The most distinctive feature of this binding site is a tryptophan on a target helix, lying near a strand that carries a phenylalanine, an alanine and a tyrosine. The target is a STAS domain-containing protein from Vibrio, and the binder is a nanobody of 125 residues. All binding calls below rest on a computed estimate of the interface, and the structures are models too; nothing was measured.

Target sequence: MNIKIEFAYLVDHVGVEEAETLLTWMESTPGSSVNLKHCKHVHSAVLQALMYEKPRVTVLPNDPELKQWLSAANIIGKGESSHV

Starting nanobody sequence: QVQLQESGGGLVQAGGSLRLSCAASGGSFSIKYMGWFRQAPGKEREFVAASILNYDETYYADSVRGRFTISRDNAKNTVYLEMNSLKPEDTAVYYCAANNRNLMIPRGPNAKTFWGQGTQVTVSS

In silico complex, binder last:
């Protein structure tokens, strides 16, 4: 069974200019997910979009500070690891 | 301003092969996403393949997986689409897409996506 997962990549520093695009995409895409492996920072508006939609996080950020922020915002679970 | 130039389209018999190229020029060359879409007459533009250049990630539509291969030459800001085992249903105008944004949605166009003019691929039966 090949189920296609729709996802977005957030990399490096994701600024405010991306917030509306990300939110609109998540709202229009059931089962949307995000890959944060190479993400280092998100603007507060982007963080708010992630907090509201709570997409699946397919790959956790490598950056430990961002990981802490996302955990505190309940975007990822405490001690939760991304399953391949 | 980024400009995209596709090449390599043409007429080919079913079962044949073609290699498309898309070179990015102009403006900044910090391109993070390059991909291919296609549009047959009377149909919506559809995703074909994408490469996330800095992270060696590639994505394919189901209809082309196993037959098409996307690759890149980072020194030239160029992406290639090697199309094998071509079928008449692959007939379309193929468009290169690129962006340099830190948000990338592989299967769909983003608001700031740059598009090429397209190259015709025609597969005869």
């Amino acid at each position: 069974m090949n189920i296609k997962i729709e996802f977005a990549y957030l990399v490096d520093h994701v600024g405010v200019e991306e917030a509306e695009t990300l939110l609109t995409w998540m709202e229009s895409t059931p089962g949307s997910s995000v890959n944060l492996k190479h993400c280092k920072h998100v603007h507060s508006a982007v963080l708010q979009a992630l907090m509201y939609e709570k997409p699946r996080v397919t790959v956790l950020p490598n950056d430990p500070e961002l990981k802490q922020w996302l955990s505190a915002a309940n975007i990822i679970g405490k001690g939760e690891s991304s399953h391949v | 301003q980024v400009q995209l130039q596709e090449s390599g389209g043409g007429l080919v018999q079913a079962g044949g092969s073609l290699r498309l190229s898309c070179a990015a020029s102009g403006g900044s060359f910090s391109i993070k996403y390059m991909g291919w879409f296609r549009q047959a007459p009377g149909k919506e533009r559809e995703f074909v393949a994408a490469s996330i250049l800095n992270y060696d990630e590639t994505y394919y539509a189901d209809s082309v997986r196993g037959r098409f291969t996307i690759s890149r030459d980072n020194a030239k800001n160029t992406v290639y689409l090697e199309m094998n085992s071509l079928k008449p249903e692959d007939t379309a105008v193929y468009y290169c897409a690129a962006n340099n944004r830190n948000l990338m949605i592989p299967r769909g166009p983003n608001a700031k996506t740059f598009w090429g003019q397209g190259t015709q691929v025609t597969v005869s039966s």

Residues are numbered sequentially along each chain, not by an antibody scheme. In the starting model, CDR3 did most of the work. Binder N102 and M104 paired backbone to backbone with target V11 and Y9, L103 and I105 reached the helix residues L22 and W25, and R101 formed a salt bridge with E18. From CDR2, Y55 and Y59 packed on V11 and Y9. Each variant was compared with the parent sequence, meaning the best design up to that point.

## Variant 1: Y59Q/N102G/L103I

For the binder in complex with the target, the Y59Q/N102G/L103I variant was predicted to be a strongly affinity-reducing change, and the parent sequence was kept. In CDR2, Y59 had packed on and hydrogen-bonded to target Y9; Q59 packed on F7 instead. In CDR3, the N102 side chain had hydrogen-bonded to the backbone of H13, whereas G102 kept only the backbone pairing with V11. I103 still packed on L10, E18 and L22. A likely reason was the loss of two useful side chains, an aromatic ring and a polar amide, though the mutations were not separated.

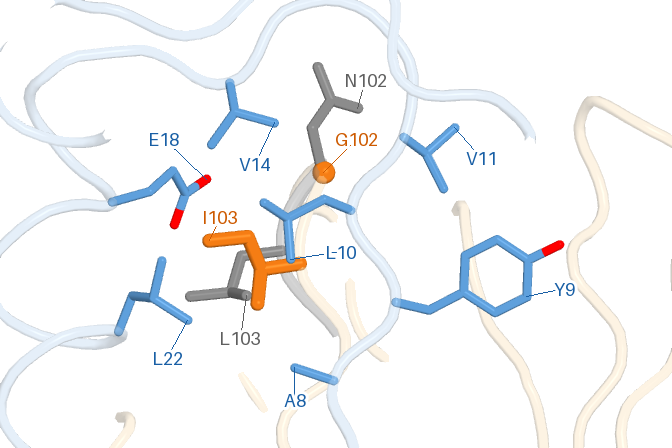
L103I and N102G near target residues A8, Y9, L10, V11, V14, E18 and L22, with old side chains in gray, new ones in orange and target residues in blue. Here and below, any dashes link polar atoms that lie close in one sampled model; the text counts only contacts that most of the models share.

## Variant 2: Y59L/R101W/I105Y

The binder with Y59L/R101W/I105Y was expected to bind the target far less avidly than the parent sequence, so none of the three was adopted. In CDR3, Y105 gained contacts, packing on A8, T21 and W25 and hydrogen-bonding to the backbone of T21. Against that, W101 still packed on E18 but lost the salt bridge to it and the hydrogen bond to the backbone of E17. In CDR2, L59 moved from Y9 to F7. The loss of positive charge beside E18 may have outweighed the new contacts of Y105.

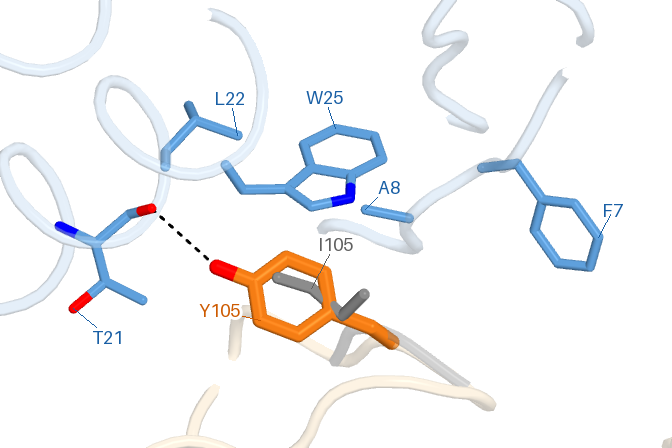
I105Y near target residues F7, A8, T21, L22 and W25.

## Variant 3: N54K/N102S/L103V

The predicted affinity flag for N54K/N102S/L103V was up: the variant ranked better than the parent sequence, and all three mutations were carried forward. In CDR2, N54 had made no steady contact, while K54 formed a salt bridge with D12, despite lying near the like-charged K40. In CDR3, S102 kept the backbone pairing with V11 and the side-chain hydrogen bond to the backbone of H13, and its own backbone added one to E18. V103, smaller than leucine, held L10 and E18 but let go of T21 and L22. The new charge pair with D12 probably helped, but the three mutations cannot be credited separately.

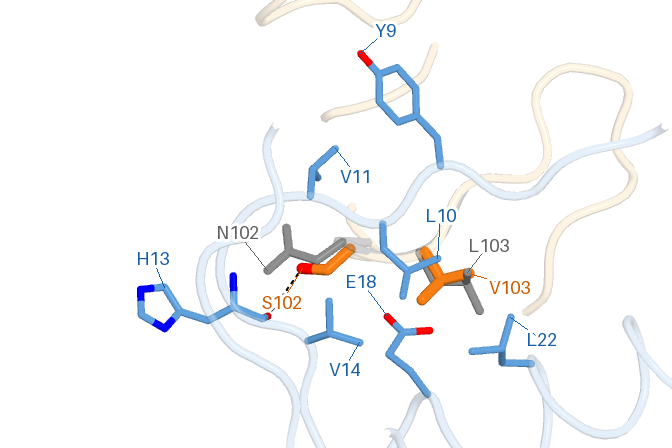
N102S and L103V near target residues Y9, L10, V11, H13, V14, E18 and L22.

## Variant 4: Y55F/S102P/I105N

Y55F/S102P/I105N appeared, in the prediction, to impair binding to the target severely, and the parent sequence stood. In CDR2, Y55 had packed on V11 and H38 and hydrogen-bonded to D12; F55 still packed well, also reaching Y9 and N35, but lost that hydrogen bond. In CDR3, P102 kept the backbone pairing with V11 but lost the hydrogen bonds to H13 and E18. N105 made only faint contact with W25, where I105 had packed firmly. Lost hydrogen bonds at positions 55 and 102 offer one plausible reason.

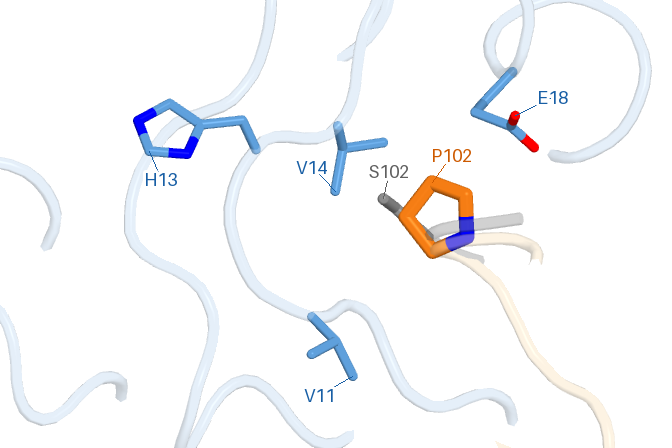
S102P near target residues V11, H13, V14 and E18.

## Variant 5: R101D/S102K/A111L

Predicted affinity annotation for R101D/S102K/A111L: a decline from the parent sequence, which was retained. All three positions lie in CDR3. R101 had bridged to E18 and hydrogen-bonded to the backbone of E17; D101 instead placed a negative charge near E18, with a hydrogen bond to T21. K102 preserved the backbone pairing with V11 and the hydrogen bond to the backbone of H13. L111, like A111, only grazed the target. Repulsion between D101 and E18 was the likeliest cause.

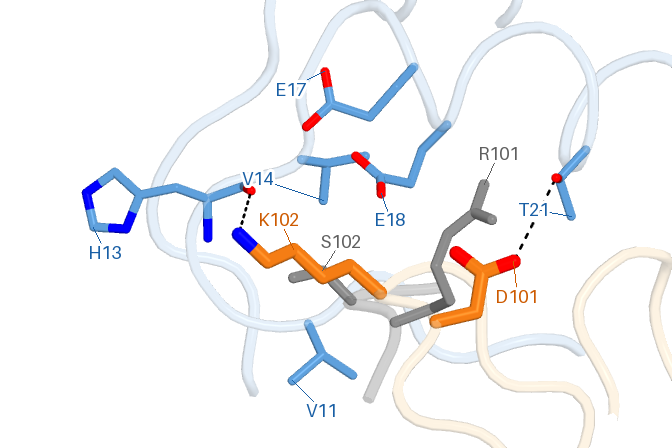
S102K and R101D near target residues V11, H13, V14, E17, E18 and T21.

## Variant 6: K54Y/S102M/V103R

For the binder in complex with the target, the K54Y/S102M/V103R variant was predicted to be a strongly affinity-reducing change, and it was set aside. The model gave no trustworthy placement of this variant on the target, so its new contacts cannot be described. What was at stake in the parent sequence is clearer: the K54 salt bridge with D12 in CDR2 and, in CDR3, the S102 hydrogen bonds and the packing of V103 on L10 and E18. Placing a charged arginine where valine had met L10 may have contributed, but no contacts are available to test this.

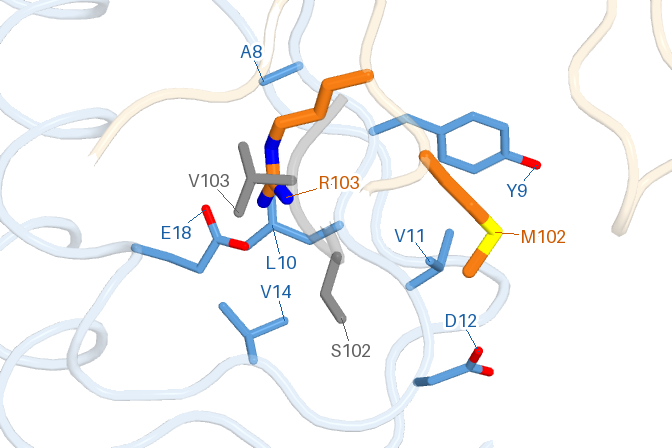
V103R and S102M, with the variant laid onto the earlier design's pose, near target residues A8, Y9, L10, V11, D12, V14 and E18.

## Variant 7: Y33F/G108R

The binder with Y33F/G108R was expected to bind the target more avidly than the parent sequence, and both mutations were carried forward. In CDR3, G108 had made no steady contact; R108 formed a salt bridge with E6, packed on W25 and hydrogen-bonded to T29. In CDR1, F33 packed on V11, where Y33 had made no steady contact. Nearby CDR2 residues also shifted: I52 moved from Y9 to V11, and E57 left Y9 to pack on K37. The arginine's charge pairing with E6 was a probable contributor, although Y33F was never tested apart from it.

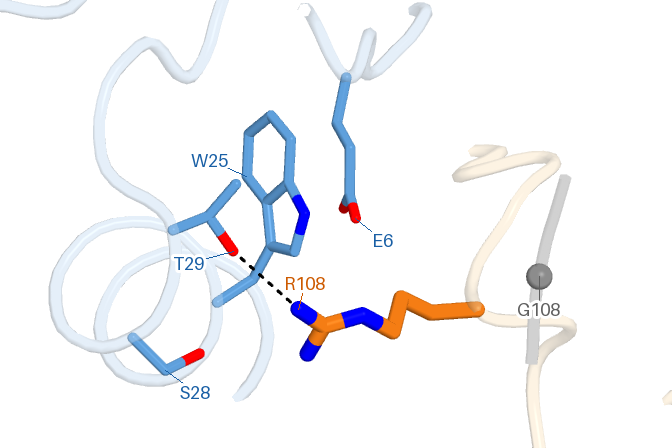
G108R near target residues E6, W25, S28 and T29.

## Variant 8: K32V/K54D/S102Q

The predicted affinity flag for K32V/K54D/S102Q was down relative to the parent sequence, which remained in place. By this stage K32 in CDR1 and K54 in CDR2 both formed salt bridges with D12. V32 made no steady contact, and D54 set a second negative charge beside D12. In CDR3, Q102 kept its backbone bonds to V11 and E18 but lost the side-chain hydrogen bond to E18. The charge change around D12 probably accounted for much of the decline.

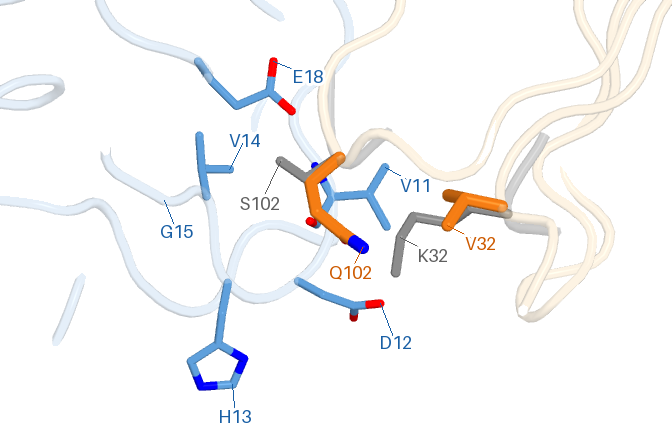
S102Q and K32V near target residues V11, D12, H13, V14, G15 and E18.

## Variant 9: E57Y/I105G

E57Y/I105G appeared, in the prediction, to impair binding to the target severely, and neither mutation was adopted. In CDR2, E57 had packed on K37 and H38 and formed a salt bridge with K37; Y57 turned to Y9, and Y59 no longer packed there. In CDR3, I105 had packed on A8 and W25, while G105 scarcely met F7 and A8. Glycine has no side chain with which to cover W25, which may explain part of the loss; the missing charge pair with K37 may explain another.

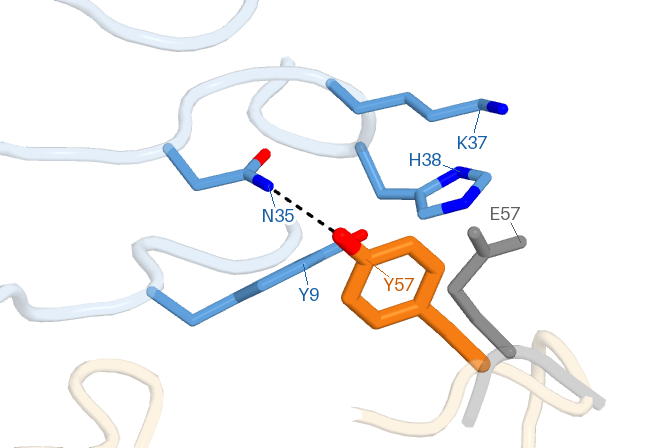
E57Y near target residues Y9, N35, K37 and H38.

## Variant 10: Y55Q/R107W

Predicted affinity annotation for Y55Q/R107W: a large decline from the parent sequence, which was retained. In CDR2, Y55 had packed on V11, D12 and H38 and hydrogen-bonded to D12; Q55 made no steady contact. In CDR3, R107 had packed on E6 and on K4, a like-charged neighbor. W107 packed on E6 and F7, so it escaped that repulsion without rescuing the variant. The empty place left by the tyrosine was the clearest visible loss.

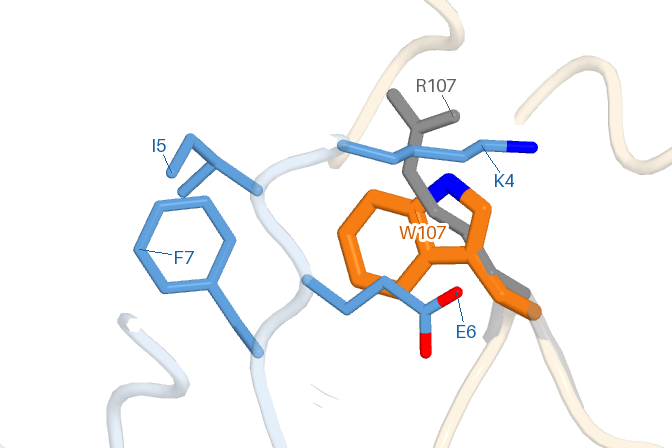
R107W near target residues K4, I5, E6 and F7.

## Variant 11: S102D/M104R

For the binder in complex with the target, the S102D/M104R variant was predicted to be a strongly affinity-reducing change, and the parent sequence stood. Both positions lie in CDR3. D102 kept the backbone bonds to V11 and E18 but lost the side-chain hydrogen bond to E18 and brought a negative charge close to E17 and E18. R104 showed the same contacts as M104, pairing with and packing on Y9. Charge repulsion at position 102 was therefore the more visible cause, though an effect of R104 cannot be excluded.

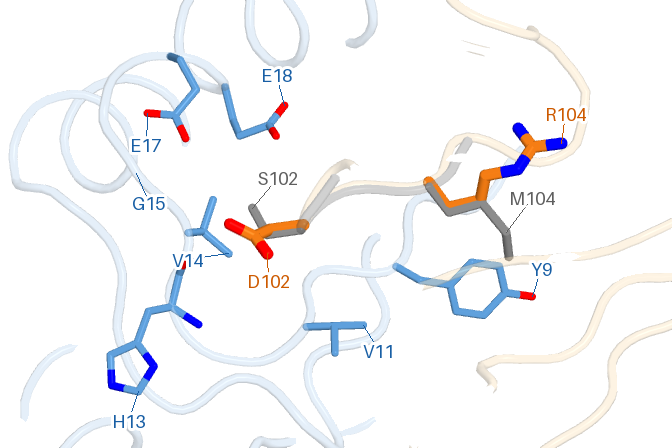
S102D and M104R near target residues Y9, V11, H13, V14, G15, E17 and E18.

## Variant 12: V103D/P106M

The binder with V103D/P106M was expected to bind the target far less avidly than the parent sequence, and it was not taken further. In CDR3, V103 had packed on L10, E18 and L22. D103 held only L10 and sat near the like-charged E18. P106 had packed on Y9, whereas M106 made just a faint contact with I5. R108 also lost its packing on W25. A charged side chain suits this largely greasy spot poorly, and the acid next to it makes aspartate a particularly awkward choice.

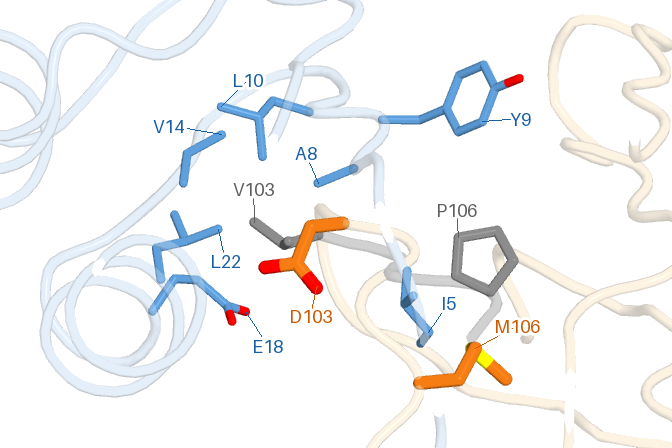
V103D and P106M near target residues I5, A8, Y9, L10, V14, E18 and L22.

## Variant 13: Y55F/E57L/S102N

The predicted affinity flag for Y55F/E57L/S102N was sharply down, and the parent sequence was kept. In CDR2, F55 still packed on V11 and H38 but lost the hydrogen bond to D12, and L57 gave up the salt bridge with K37 for packing on Y9. In CDR3, N102, the residue of the starting design, regained a hydrogen bond to the backbone of H13 but lost both hydrogen bonds to E18. The shared theme was lost polar and charged contacts, with no way to rank the three mutations.

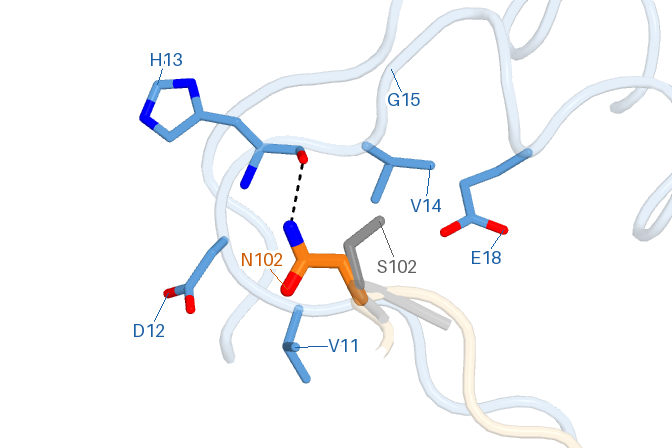
S102N near target residues V11, D12, H13, V14, G15 and E18.

## Variant 14: K32R/K54W/I105D

K32R/K54W/I105D appeared, in the prediction, to impair binding to the target severely, and none of it was adopted. In CDR1, R32 kept the salt bridge with D12 and added packing on V11, so that exchange looked harmless in the contacts. In CDR2, W54 made no steady contact and lost the K54 salt bridge. In CDR3, D105 packed on F7 rather than on A8 and W25. A charged residue in place of the greasy I105 was a likely source of the loss.

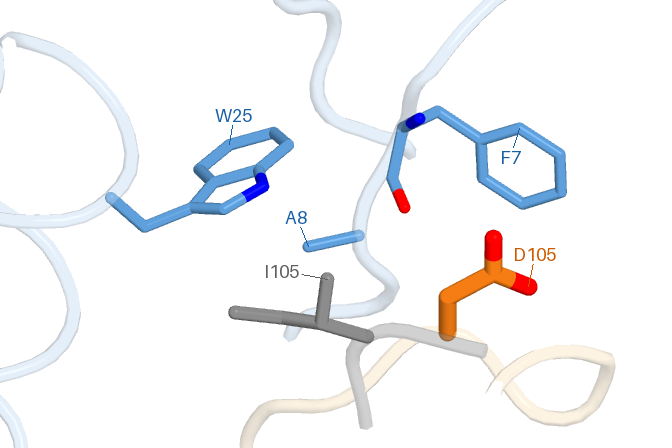
I105D near target residues F7, A8 and W25.

## Variant 15: E57D/M104L

Predicted affinity annotation for E57D/M104L: no real departure from the parent sequence, which was kept. In CDR2, D57 retained the salt bridge with K37 and the packing on H38, and added a hydrogen bond to H38. In CDR3, L104 reproduced the M104 contacts with Y9. Both mutations were conservative, one acid for another and one greasy side chain for another, which fits the flat result.

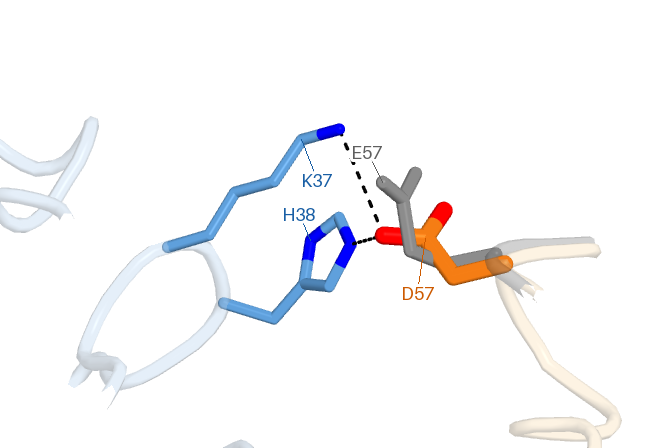
E57D near target residues K37 and H38.

## Variant 16: M34V/D56G

For the binder in complex with the target, the M34V/D56G variant was predicted to be an affinity-neutral change, and the parent sequence was unchanged. Neither M34 in CDR1 nor D56 in CDR2 had made steady contact with the target, and neither did V34 or G56. With no contact gained or lost, the flat prediction was unsurprising.

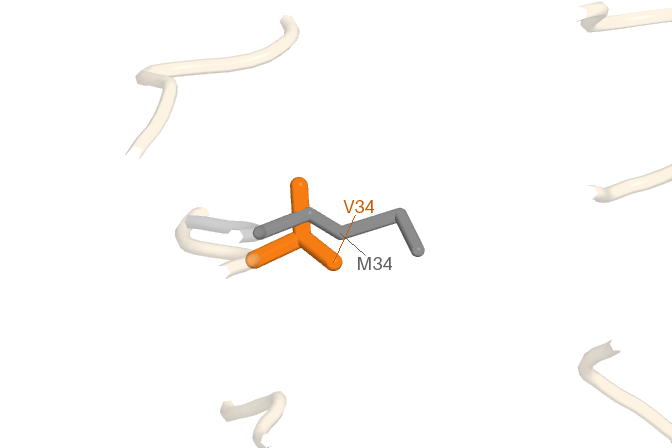
M34V, with no target residue close enough to be drawn.

## Variant 17: F33G/Y55R/R107I

The binder with F33G/Y55R/R107I was expected to bind the target far less avidly than the parent sequence, which stood. In CDR1, G33 lost the packing of F33 on V11. In CDR2, R55 made no steady contact, and the neighboring K54 lost its salt bridge with D12. In CDR3, I107 still packed on E6 but no longer on K4. The loss of two aromatic side chains was a probable cause, with the share of R107I unresolved.

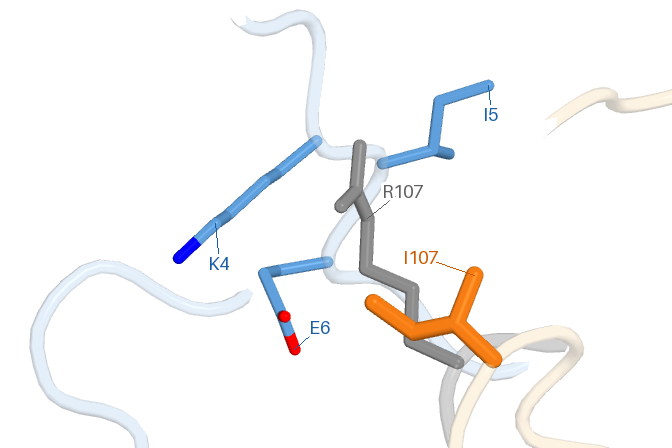
R107I near target residues K4, I5 and E6.

## Variant 18: Y55Q/Y59V

The predicted affinity flag for Y55Q/Y59V was down, and neither mutation was adopted. Both lie in CDR2. V59 still packed on Y9, as Y59 had, but Q55 again made no steady contact, giving up V11, D12 and H38. F33 and I52 also came away from V11. The contacts point to position 55 as the likelier source of the decline, although valine's smaller side chain may have added to it.

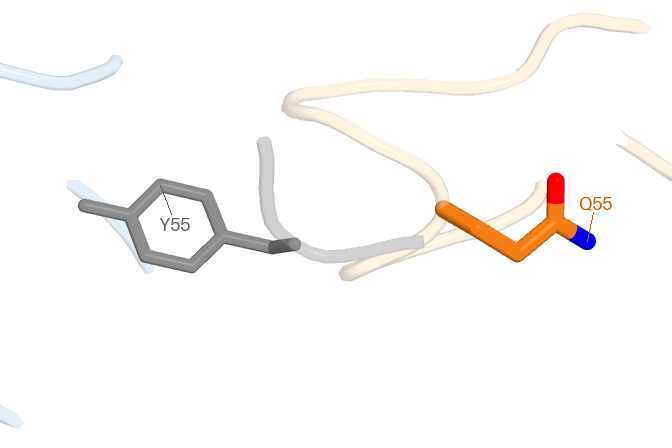
Y55Q, with the old binder laid onto the new pose and no target residue close enough to be drawn.

## Variant 19: R101S/M104L/P106V

R101S/M104L/P106V appeared, in the prediction, to impair binding to the target, and the parent sequence was retained. All three positions lie in CDR3. S101 only brushed E18, losing the salt bridge and the hydrogen bond to the backbone of E17. L104 kept its contacts with Y9, as it had alongside E57D. V106 even gained a backbone pairing with F7 while still packing on Y9. The uncharged serine opposite E18 was thus the likeliest weak point.

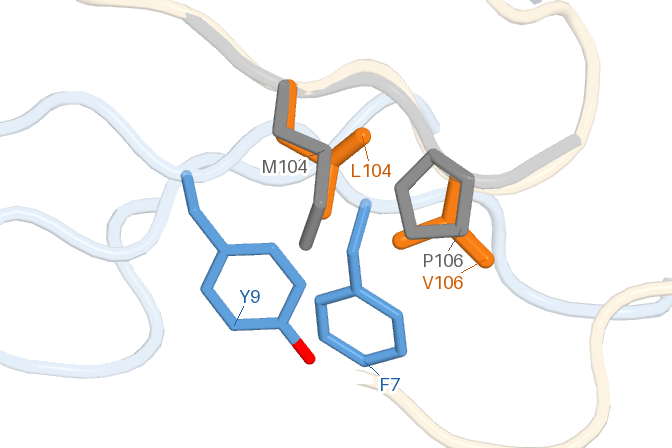
M104L and P106V near target residues F7 and Y9.

## Resulting design

The best design overall was the starting nanobody with Y33F/N54K/N102S/L103V/G108R, predicted to bind far better than the start.

Final nanobody sequence: QVQLQESGGGLVQAGGSLRLSCAASGGSFSIKFMGWFRQAPGKEREFVAASILKYDETYYADSVRGRFTISRDNAKNTVYLEMNSLKPEDTAVYYCAANNRSVMIPRRPNAKTFWGQGTQVTVSS

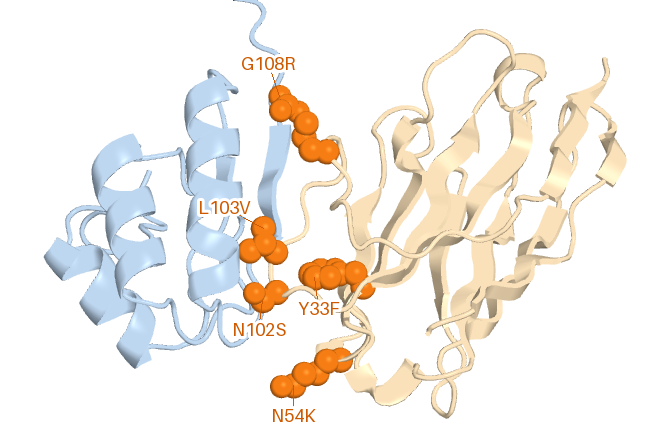
The whole final complex, with the target in pale blue, the binder in pale orange and the side chains that differ from the start as orange spheres.

## What this target wants from a binder

The predictions favor a CDR3 that pairs with the target strand through the backbones of positions 102 and 104. That pairing was not sufficient, since several weaker variants kept it. At 102, small, polar serine was favored; glycine, proline, lysine, glutamine, aspartate and asparagine all appeared in weaker variants, always with other mutations. At 104, leucine seemed an acceptable stand-in for methionine.

Around this core, the target wants greasy side chains facing L10, A8 and W25. Valine at 103 and isoleucine at 105 were favored, while charged residues at either position accompanied large losses. Proline at 106 was also best kept.

Charge should be matched to the target's. Arginine at 101 faces E18, arginine at 108 faces E6, lysines at 32 and 54 face D12, and an acid at 57 faces K37. Negative charge near E17, E18 or D12 is best avoided. Arginine at 107 also seemed worth keeping despite its closeness to K4, though both replacements were tried together with changes at 55.

In CDR2, tyrosine at 55 combines packing with a hydrogen bond to D12, and phenylalanine, glutamine and arginine all came with losses. Tyrosine at 59 was likewise favored against Y9, and phenylalanine at 33 in CDR1 supports V11. Because nearly all these mutations were tested in groups, the lessons for single positions remain inferences.